# Shaping an antibody interface on an MmcQ-like protein

A tyrosine in a loop, held between both antibody chains, distinguishes this site on an MmcQ-like protein from Alphaproteobacteria. All structures and binding effects described here are computed, not measured.

Target: MDRDAVKTICEVLPGAEVSDPFGGGHDVWKVGGKIFAIVGAMDQGVSVKTADVDFAAMMIEAGDAIKAPYLHRSWVLLPWSAPDALIRDRIEISYDIIRGGLTKKARAALPPRG

Starting Fv: VH: QVQLQESGPGLVKPSETLSLTCTVSGFSLDEMIIHWVRQAPGKGLEWLGVIEFLGDIDYNTPFTSRLTISVDTSKNQFSLKLSSVTAADTAVYYCARLDIDGSDHWGQGTLVTVSS VL: EIVLTQSPDFQSVTPKEKVTITCRASQSVGYFLHWYQQKPDQSPKLLIKHSSQLASGIPSRFSGSGSGTDFTLTINSLEAEDAATYYCQQFYDVPATFGQGTKLEIK

In silico complex, binder last:
Amino acid sequence: MDRDAVKTICEVLPGAEVSDPFGGGHDVWKVGGKIFAIVGAMDQGVSVKTADVDFAAMMIEAGDAIKAPYLHRSWVLLPWSAPDALIRDRIEISYDIIRGGLTKKARAALPPRG
Amino acid sequence: QVQLQESGPGLVKPSETLSLTCTVSGFSLDEMIIHWVRQAPGKGLEWLGVIEFLGDIDYNTPFTSRLTISVDTSKNQFSLKLSSVTAADTAVYYCARLDIDGSDHWGQGTLVTVSS
Amino acid sequence: EIVLTQSPDFQSVTPKEKVTITCRASQSVGYFLHWYQQKPDQSPKLLIKHSSQLASGIPSRFSGSGSGTDFTLTINSLEAEDAATYYCQQFYDVPATFGQGTKLEIK
């Protein structure tokens, strides 16, 4: 998996947009104005939101992910060496977590989830 | 041009609540990670807590019962409240924005003195 | 909690000499260790991010190295304005922590 593969996954998610607000070569993916995935400038993998701190800790203990730098403990970094199916599934789960946390009005303004 | 400015009372009486604000400009609040750090006179830096762009908050363990960090998105303001203060809470208080690339921006700090 | 231990606590240094400050983490932080400079009555100023990346506007006489648990800040050819207190800092894990500080004075 690489940065371009993540772009392919995220572009088909309804209402997903990308920017580089820090100017340093980051791909910051948002839905409804909220971040759901980040590919850092060092190009080490993709950071994604998990259900909670305990789930993130479980993934790290299992060796499936590492701590996401600078982000809340409920986020993990999926290195490019992680299985492609895991990375794809976790990006979509993160998207759904963030989309589900939007107000009902904001969520209704987005294209349907499908 | 990211700017952070702390604002606070200067003097707080023991047992009362210390209230600070940090006004931020230059970026959307949806991208901000704001740390609060303090430094007692002549001492080192002490991390108090963080609020990040999804509203998730972590506090340093000794402060979990007394410290509240919050954001008012309509005013681009982050707030810190520390209850039941003592002289040990006398410090310069900083807010700092941490960017996800590891760079940061610090406010100038505001001194809060806890005294009768 | 990740404890950062700096060495030395204090050093009196002659201008133009090389200065080395170390920081040891109680558990691995990978490359996510940062160095700050703080002068009296000023906010901390970021010098080095990610162990070895010079922050914007910082003179090239400053450098950093290390990973995991052992890190070094080096000042090649010390200048008078480098008299300050230096802190290592991590936010790899919560709580974020600082080293106890290293105060440099000019002889």

Numbering is sequential along each chain. Binder residues carry the prefix VH or VL, and all others belong to the target.

That tyrosine, Tyr70, initially lies against VH Leu98, VL Phe32 and VL Phe91 and hydrogen-bonds to VL His34 and VL His50. VH Phe53 and VH Leu54 cover a hydrophobic patch around Trp75, while acidic VH residues pair with Lys30, Lys34, Lys49 and Arg73. Each mutant derives from, and is compared with, the best design so far, termed the incumbent.

## 1. VH positions 56 and 102

Proline in place of VH Asp56 is modeled with serine in place of VH Gly102, and binding appears greatly impaired. The proline still touches His72 but cannot pair with Lys49, and VH Leu54 loses Lys34, Lys49 and Trp75, suggesting a distorted CDR-H2. The serine makes no lasting contact.

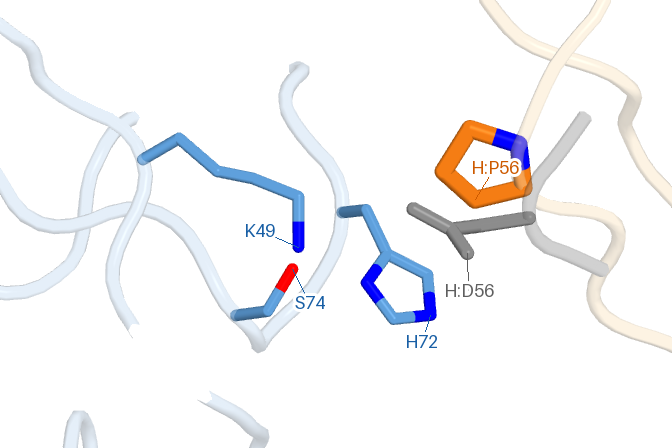
Proline (orange) in place of VH Asp56 (gray), with target Lys49, His72 and Ser74 (blue). Dashes in these pictures mark polar contacts in a single prediction; some don't hold up in repeat predictions, and the text doesn't count them.

## 2. VH positions 54 and 56

With asparagine in place of VH Leu54 and glutamate in place of VH Asp56, the interface is predicted to weaken. Glutamate preserves the Lys49 salt bridge and the His72 contact. The polar asparagine only grazes Trp75 and Ile98, where leucine fits closely, making it the likelier cause.

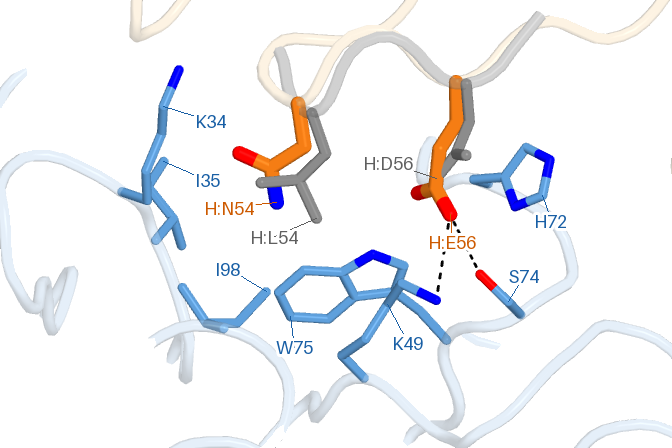
Asparagine in place of VH Leu54 and glutamate in place of VH Asp56, with Lys49, His72, Trp75 and Ile98.

## 3. VH positions 31, 56 and 57

For glutamine in place of both VH Glu31 and VH Ile57, with serine in place of VH Asp56, the prediction is much looser binding. No reliable pose emerges, so the new contacts are unknown. Neutralizing the partners of Lys30 and Lys49 may reduce attraction to this basic site.

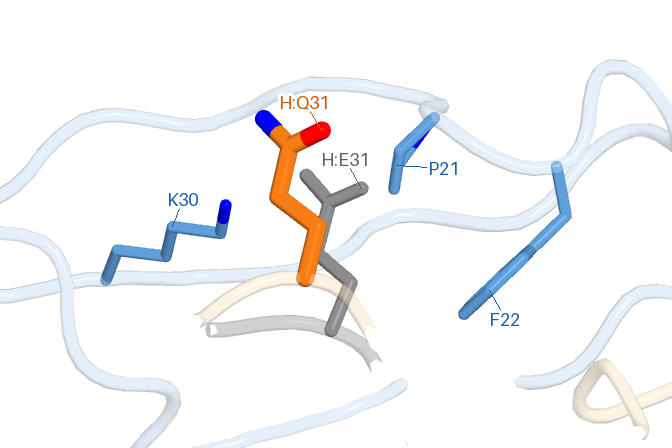
Glutamine in place of VH Glu31, with Pro21, Phe22 and Lys30.

## 4. VH positions 99 and 100

Arginine in place of VH Asp99 and leucine in place of VH Ile100 render the binder more potent in predicted binding. Arginine retains the Phe22 contact and adds a hydrogen bond to the Pro21 backbone, plausibly through its longer reach. Leucine also keeps Phe22, exchanging His26 and Ile38 for Leu71, and VL Asp93 gains a salt bridge to Lys67. Both edits are carried forward, their separate contributions unresolved.

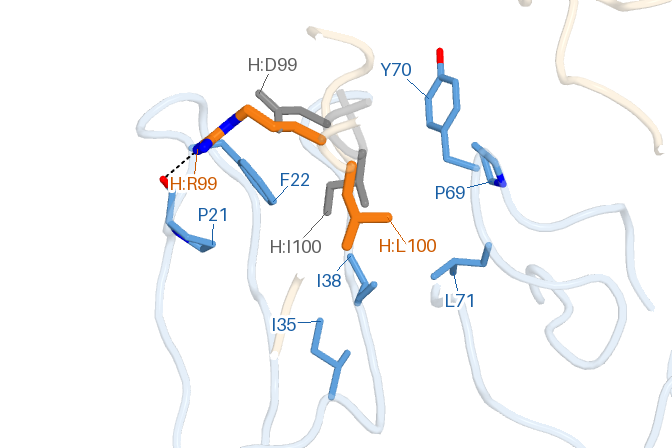
Arginine in place of VH Asp99 and leucine in place of VH Ile100, with Pro21, Phe22, Ile38 and Leu71.

## 5. VH positions 30 and 102

The model here has proline in place of VH Asp30 and tyrosine in place of VH Gly102, which appear to impair binding severely. The aspartate's salt bridge, made to Lys30 in the incumbent, disappears, and neither new residue steadily engages the target. VH Leu98 leaves Tyr70 and VH Leu100 leaves Leu71, perhaps because CDR-H3 shifts to accommodate the new ring.

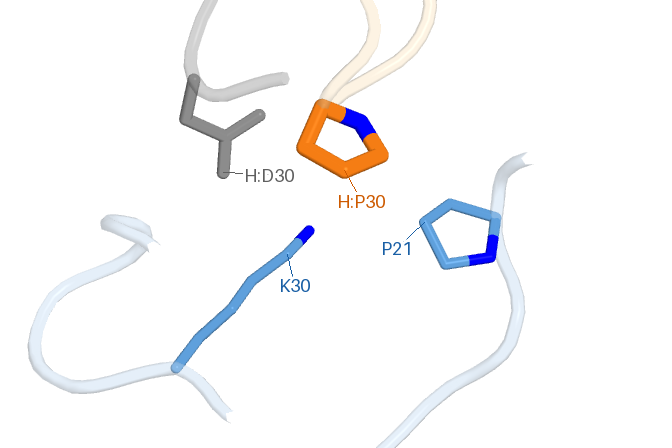
Proline in place of VH Asp30, with Pro21 and Lys30 and the old binder superimposed on the new pose.

## 6. VH position 102 and VL position 91

With alanine in place of VH Gly102 and proline in place of VL Phe91, the interface is expected to become weaker. Alanine, like glycine, scarcely reaches Tyr70. Proline maintains contact with Tyr70 but may be a poor substitute for an aromatic ring, and the separation of VL Val94 from Arg73 suggests a disturbed CDR-L3.

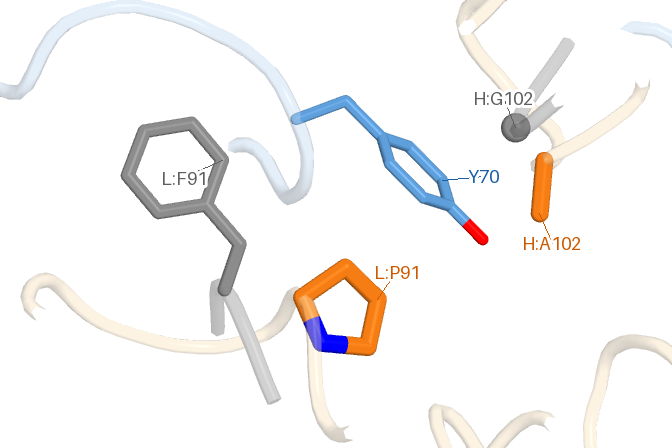
Proline in place of VL Phe91 and alanine in place of VH Gly102, with Tyr70.

## 7. VH positions 31 and 52

Given threonine in place of VH Glu31 and valine in place of VH Glu52, the Fv is computed to bind much more loosely. Threonine trades the Lys30 salt bridge for contact with Phe22 and Ile35, while valine only brushes His72, which glutamate lies against. VH Leu54 also withdraws from Lys49, Trp75 and Ile98, which may be the costlier change.

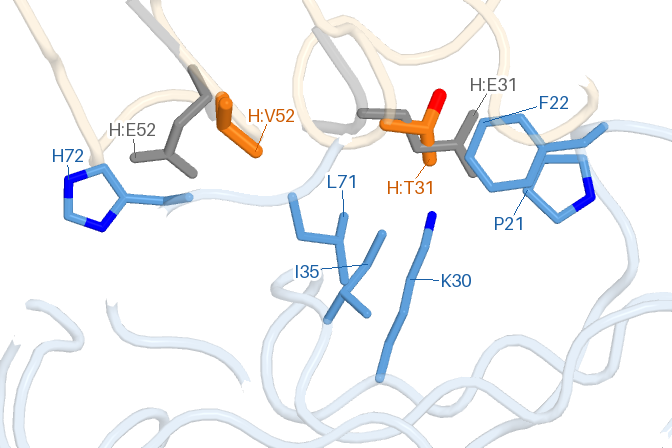
Threonine in place of VH Glu31 and valine in place of VH Glu52, with Phe22, Lys30, Ile35 and His72.

## 8. VH positions 56 and 57 and VL position 50

Asparagine in place of VH Asp56, serine in place of VH Ile57 and valine in place of VL His50 make predicted binding far less potent. The pose is too uncertain to assign contacts. Chemically, the edits remove a charge facing Lys49 and a hydrogen-bond partner of Tyr70, and either loss could contribute.

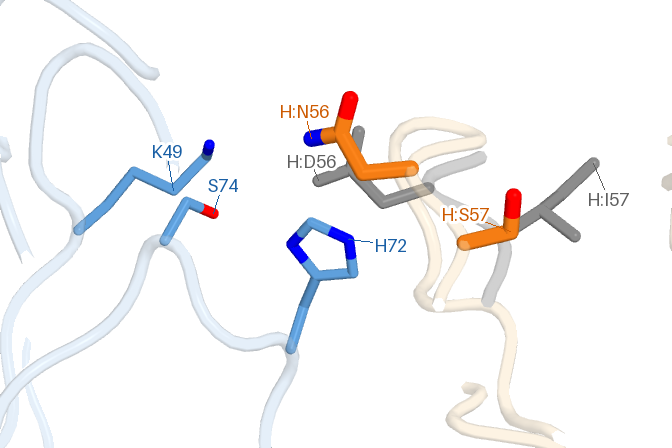
Asparagine in place of VH Asp56 and serine in place of VH Ile57, with Lys49, His72 and Ser74.

## 9. VH position 30 and VL position 94

Tyrosine is modeled in place of both VH Asp30 and VL Val94, and binding appears to suffer greatly. VH Tyr30 rests on Lys34, giving up the Lys30 salt bridge. VL Tyr94 keeps Arg73 and adds Leu71, His72 and a hydrogen bond to the Tyr70 backbone. These richer contacts do not explain the decline.

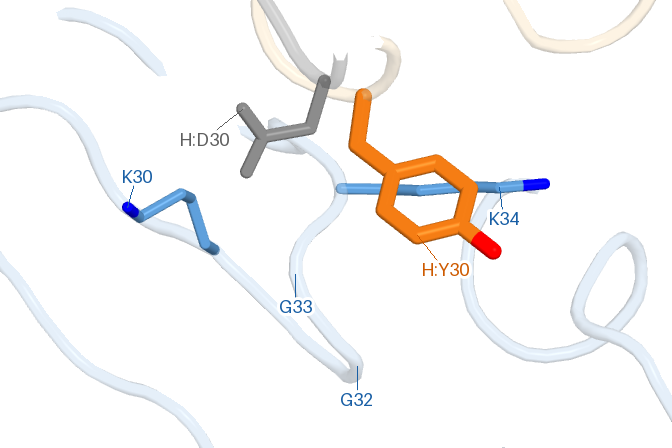
Tyrosine in place of VH Asp30, with Lys30, Gly33 and Lys34.

## 10. VH position 52 and VL position 32

With phenylalanine in place of VH Glu52 and leucine in place of VL Phe32, the interface is predicted to strengthen. The new phenylalanine reaches Leu71 as well as His72, while leucine preserves contact with Pro69 and Tyr70. Broader nonpolar packing may account for the gain, which comes although VH Asp56 loses its salt bridge to Lys49. Both edits enter the incumbent.

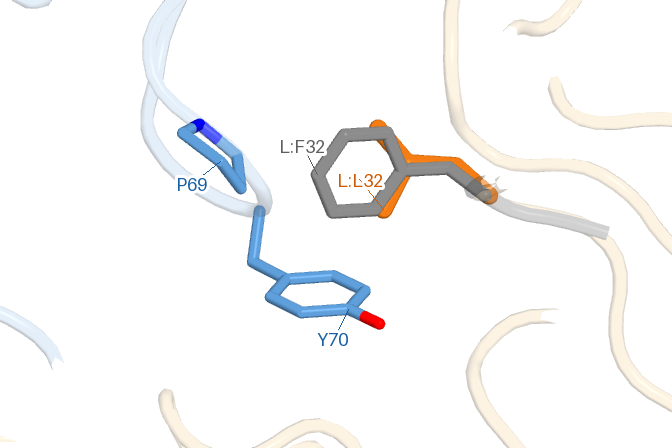
Leucine in place of VL Phe32, with Pro69 and Tyr70.

## 11. VH positions 30, 54 and 100

For tryptophan in place of VH Asp30, proline in place of VH Leu54 and phenylalanine in place of VH Leu100, much looser binding is expected. No dependable pose is available to explain this. Proline may disrupt packing on Trp75 and Ile98, and phenylalanine may crowd the space by Phe22 and Leu71.

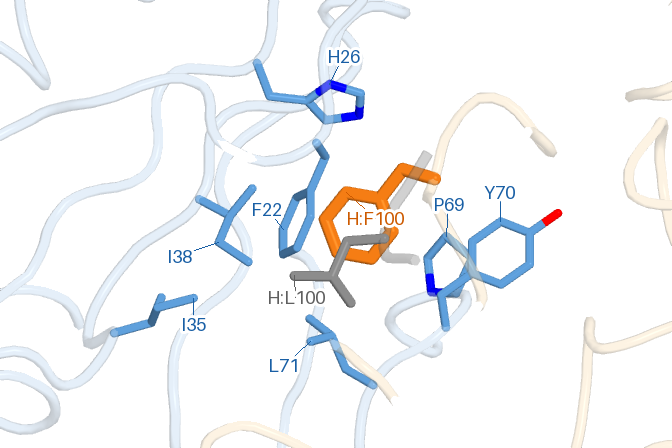
Phenylalanine in place of VH Leu100, with Phe22, Ile38, Tyr70 and Leu71.

## 12. VH positions 33, 54 and 101

Glutamine in place of VH Ile33, tyrosine in place of VH Leu54 and phenylalanine in place of VH Asp101 render computed binding far less potent. Glutamine and tyrosine gain hydrogen bonds to the backbones of Tyr70 and Ile35, respectively, and phenylalanine adds His26. However, VH Leu98 loses Tyr70 and VH Leu100 loses Leu71, so the added bulk may displace existing packing.

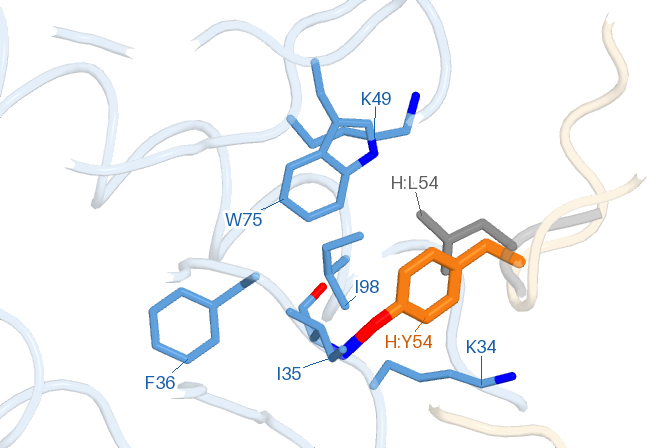
Tyrosine in place of VH Leu54, with Lys34, Ile35, Trp75 and Ile98.

## 13. VH positions 30, 101 and 102

This model has leucine in place of VH Asp30, glycine in place of VH Asp101 and aspartate in place of VH Gly102, and binding appears essentially unaffected. Leucine exchanges the Lys30 salt bridge for packing against Gly33 and Lys34. The new aspartate hydrogen-bonds to the Gly24 backbone, but the glycine only skims Phe22, and VH Arg99 releases Pro21 and Phe22. Gains and losses may cancel, and the incumbent stands.

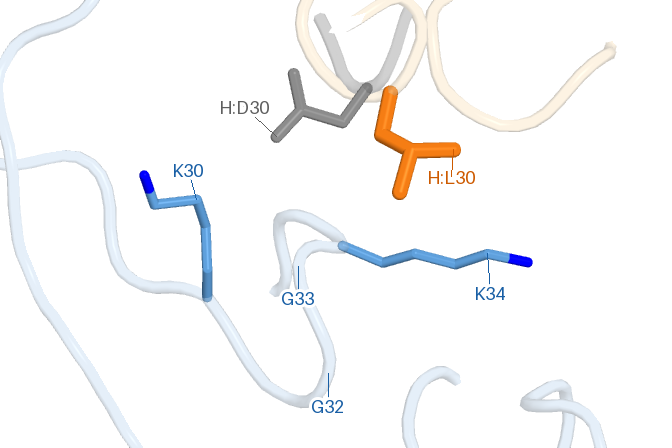
Leucine in place of VH Asp30, with Lys30, Gly33 and Lys34.

## 14. VH positions 54, 101 and 102

With asparagine in place of VH Leu54, glycine in place of VH Asp101 and proline in place of VH Gly102, the modeled interface becomes much weaker. Asparagine again hardly meets Trp75, and the glycine and proline only graze Phe22. VH Arg99 loses Pro21 and Phe22, as in the preceding mutant, so the asparagine or proline more plausibly explains the decline.

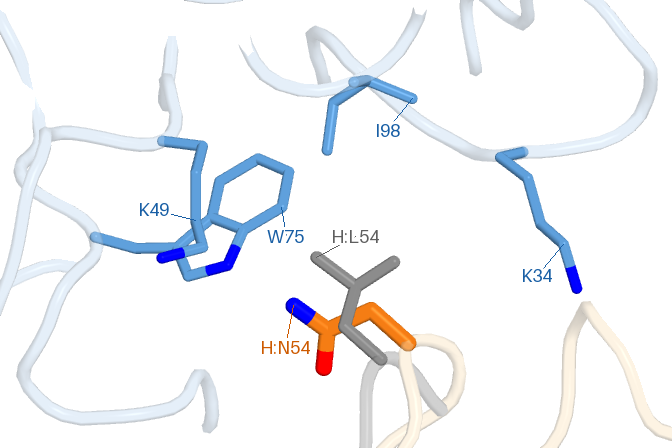
Asparagine in place of VH Leu54, with Lys49, Trp75 and Ile98.

## 15. VH positions 31 and 56 and VL position 92

Given aspartate in place of VH Glu31, glutamate in place of VH Asp56 and glutamine in place of VL Tyr92, the Fv is predicted to bind more tightly. Glutamate keeps the His72 contact and glutamine keeps Lys67, while the shorter aspartate loses Pro21 and the Lys30 salt bridge. VL Asp93 also parts from Lys67. The contacts leave the improvement unexplained, and all three edits are retained.

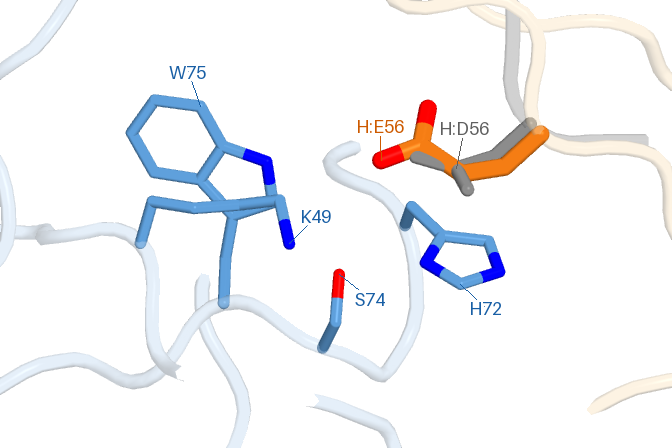
Glutamate in place of VH Asp56, with Lys49, His72, Ser74 and Trp75.

## The resulting design and the target's preferences

The best design combines the edits of mutants 4, 10 and 15. Its modeled interface is confident, and its predicted binding is far better than that of the starting Fv.

Final Fv: VH: QVQLQESGPGLVKPSETLSLTCTVSGFSLDDMIIHWVRQAPGKGLEWLGVIFFLGEIDYNTPFTSRLTISVDTSKNQFSLKLSSVTAADTAVYYCARLRLDGSDHWGQGTLVTVSS VL: EIVLTQSPDFQSVTPKEKVTITCRASQSVGYLLHWYQQKPDQSPKLLIKHSSQLASGIPSRFSGSGSGTDFTLTINSLEAEDAATYYCQQFQDVPATFGQGTKLEIK

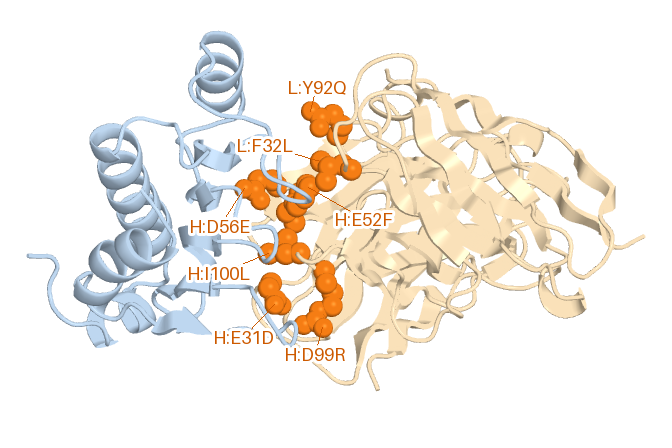
The final complex, with the target pale blue, the binder pale orange and side chains that differ from the start as orange spheres.

The predictions favor enclosing Tyr70 with leucines at VH 98, VH 100 and VL 32, phenylalanine at VL 91, and hydrogen-bonding histidines at VL 34 and VL 50. They also favor hydrophobic packing from CDR-H2: VH Phe52 against Leu71 and His72, VH Phe53 against Ile35 and Trp75, and VH Leu54 against Trp75 and Ile98. Around this core, VH Arg99 offers a long hydrogen-bond donor to the Pro21 backbone, and VH Asp30 and VH Asp58 pair with Lys34 and Arg73. Acids are also preferred at VH 31 and VH 56, even without salt bridges.

Disfavored mutants include those with asparagine or tyrosine at VH 54, large aromatics at VH 30, valine at VH 52, or a new proline in a binding loop. Because every mutant combines edits, these preferences remain inferences. Overall, the predictions favor preserving close hydrophobic fit over simply adding contacts.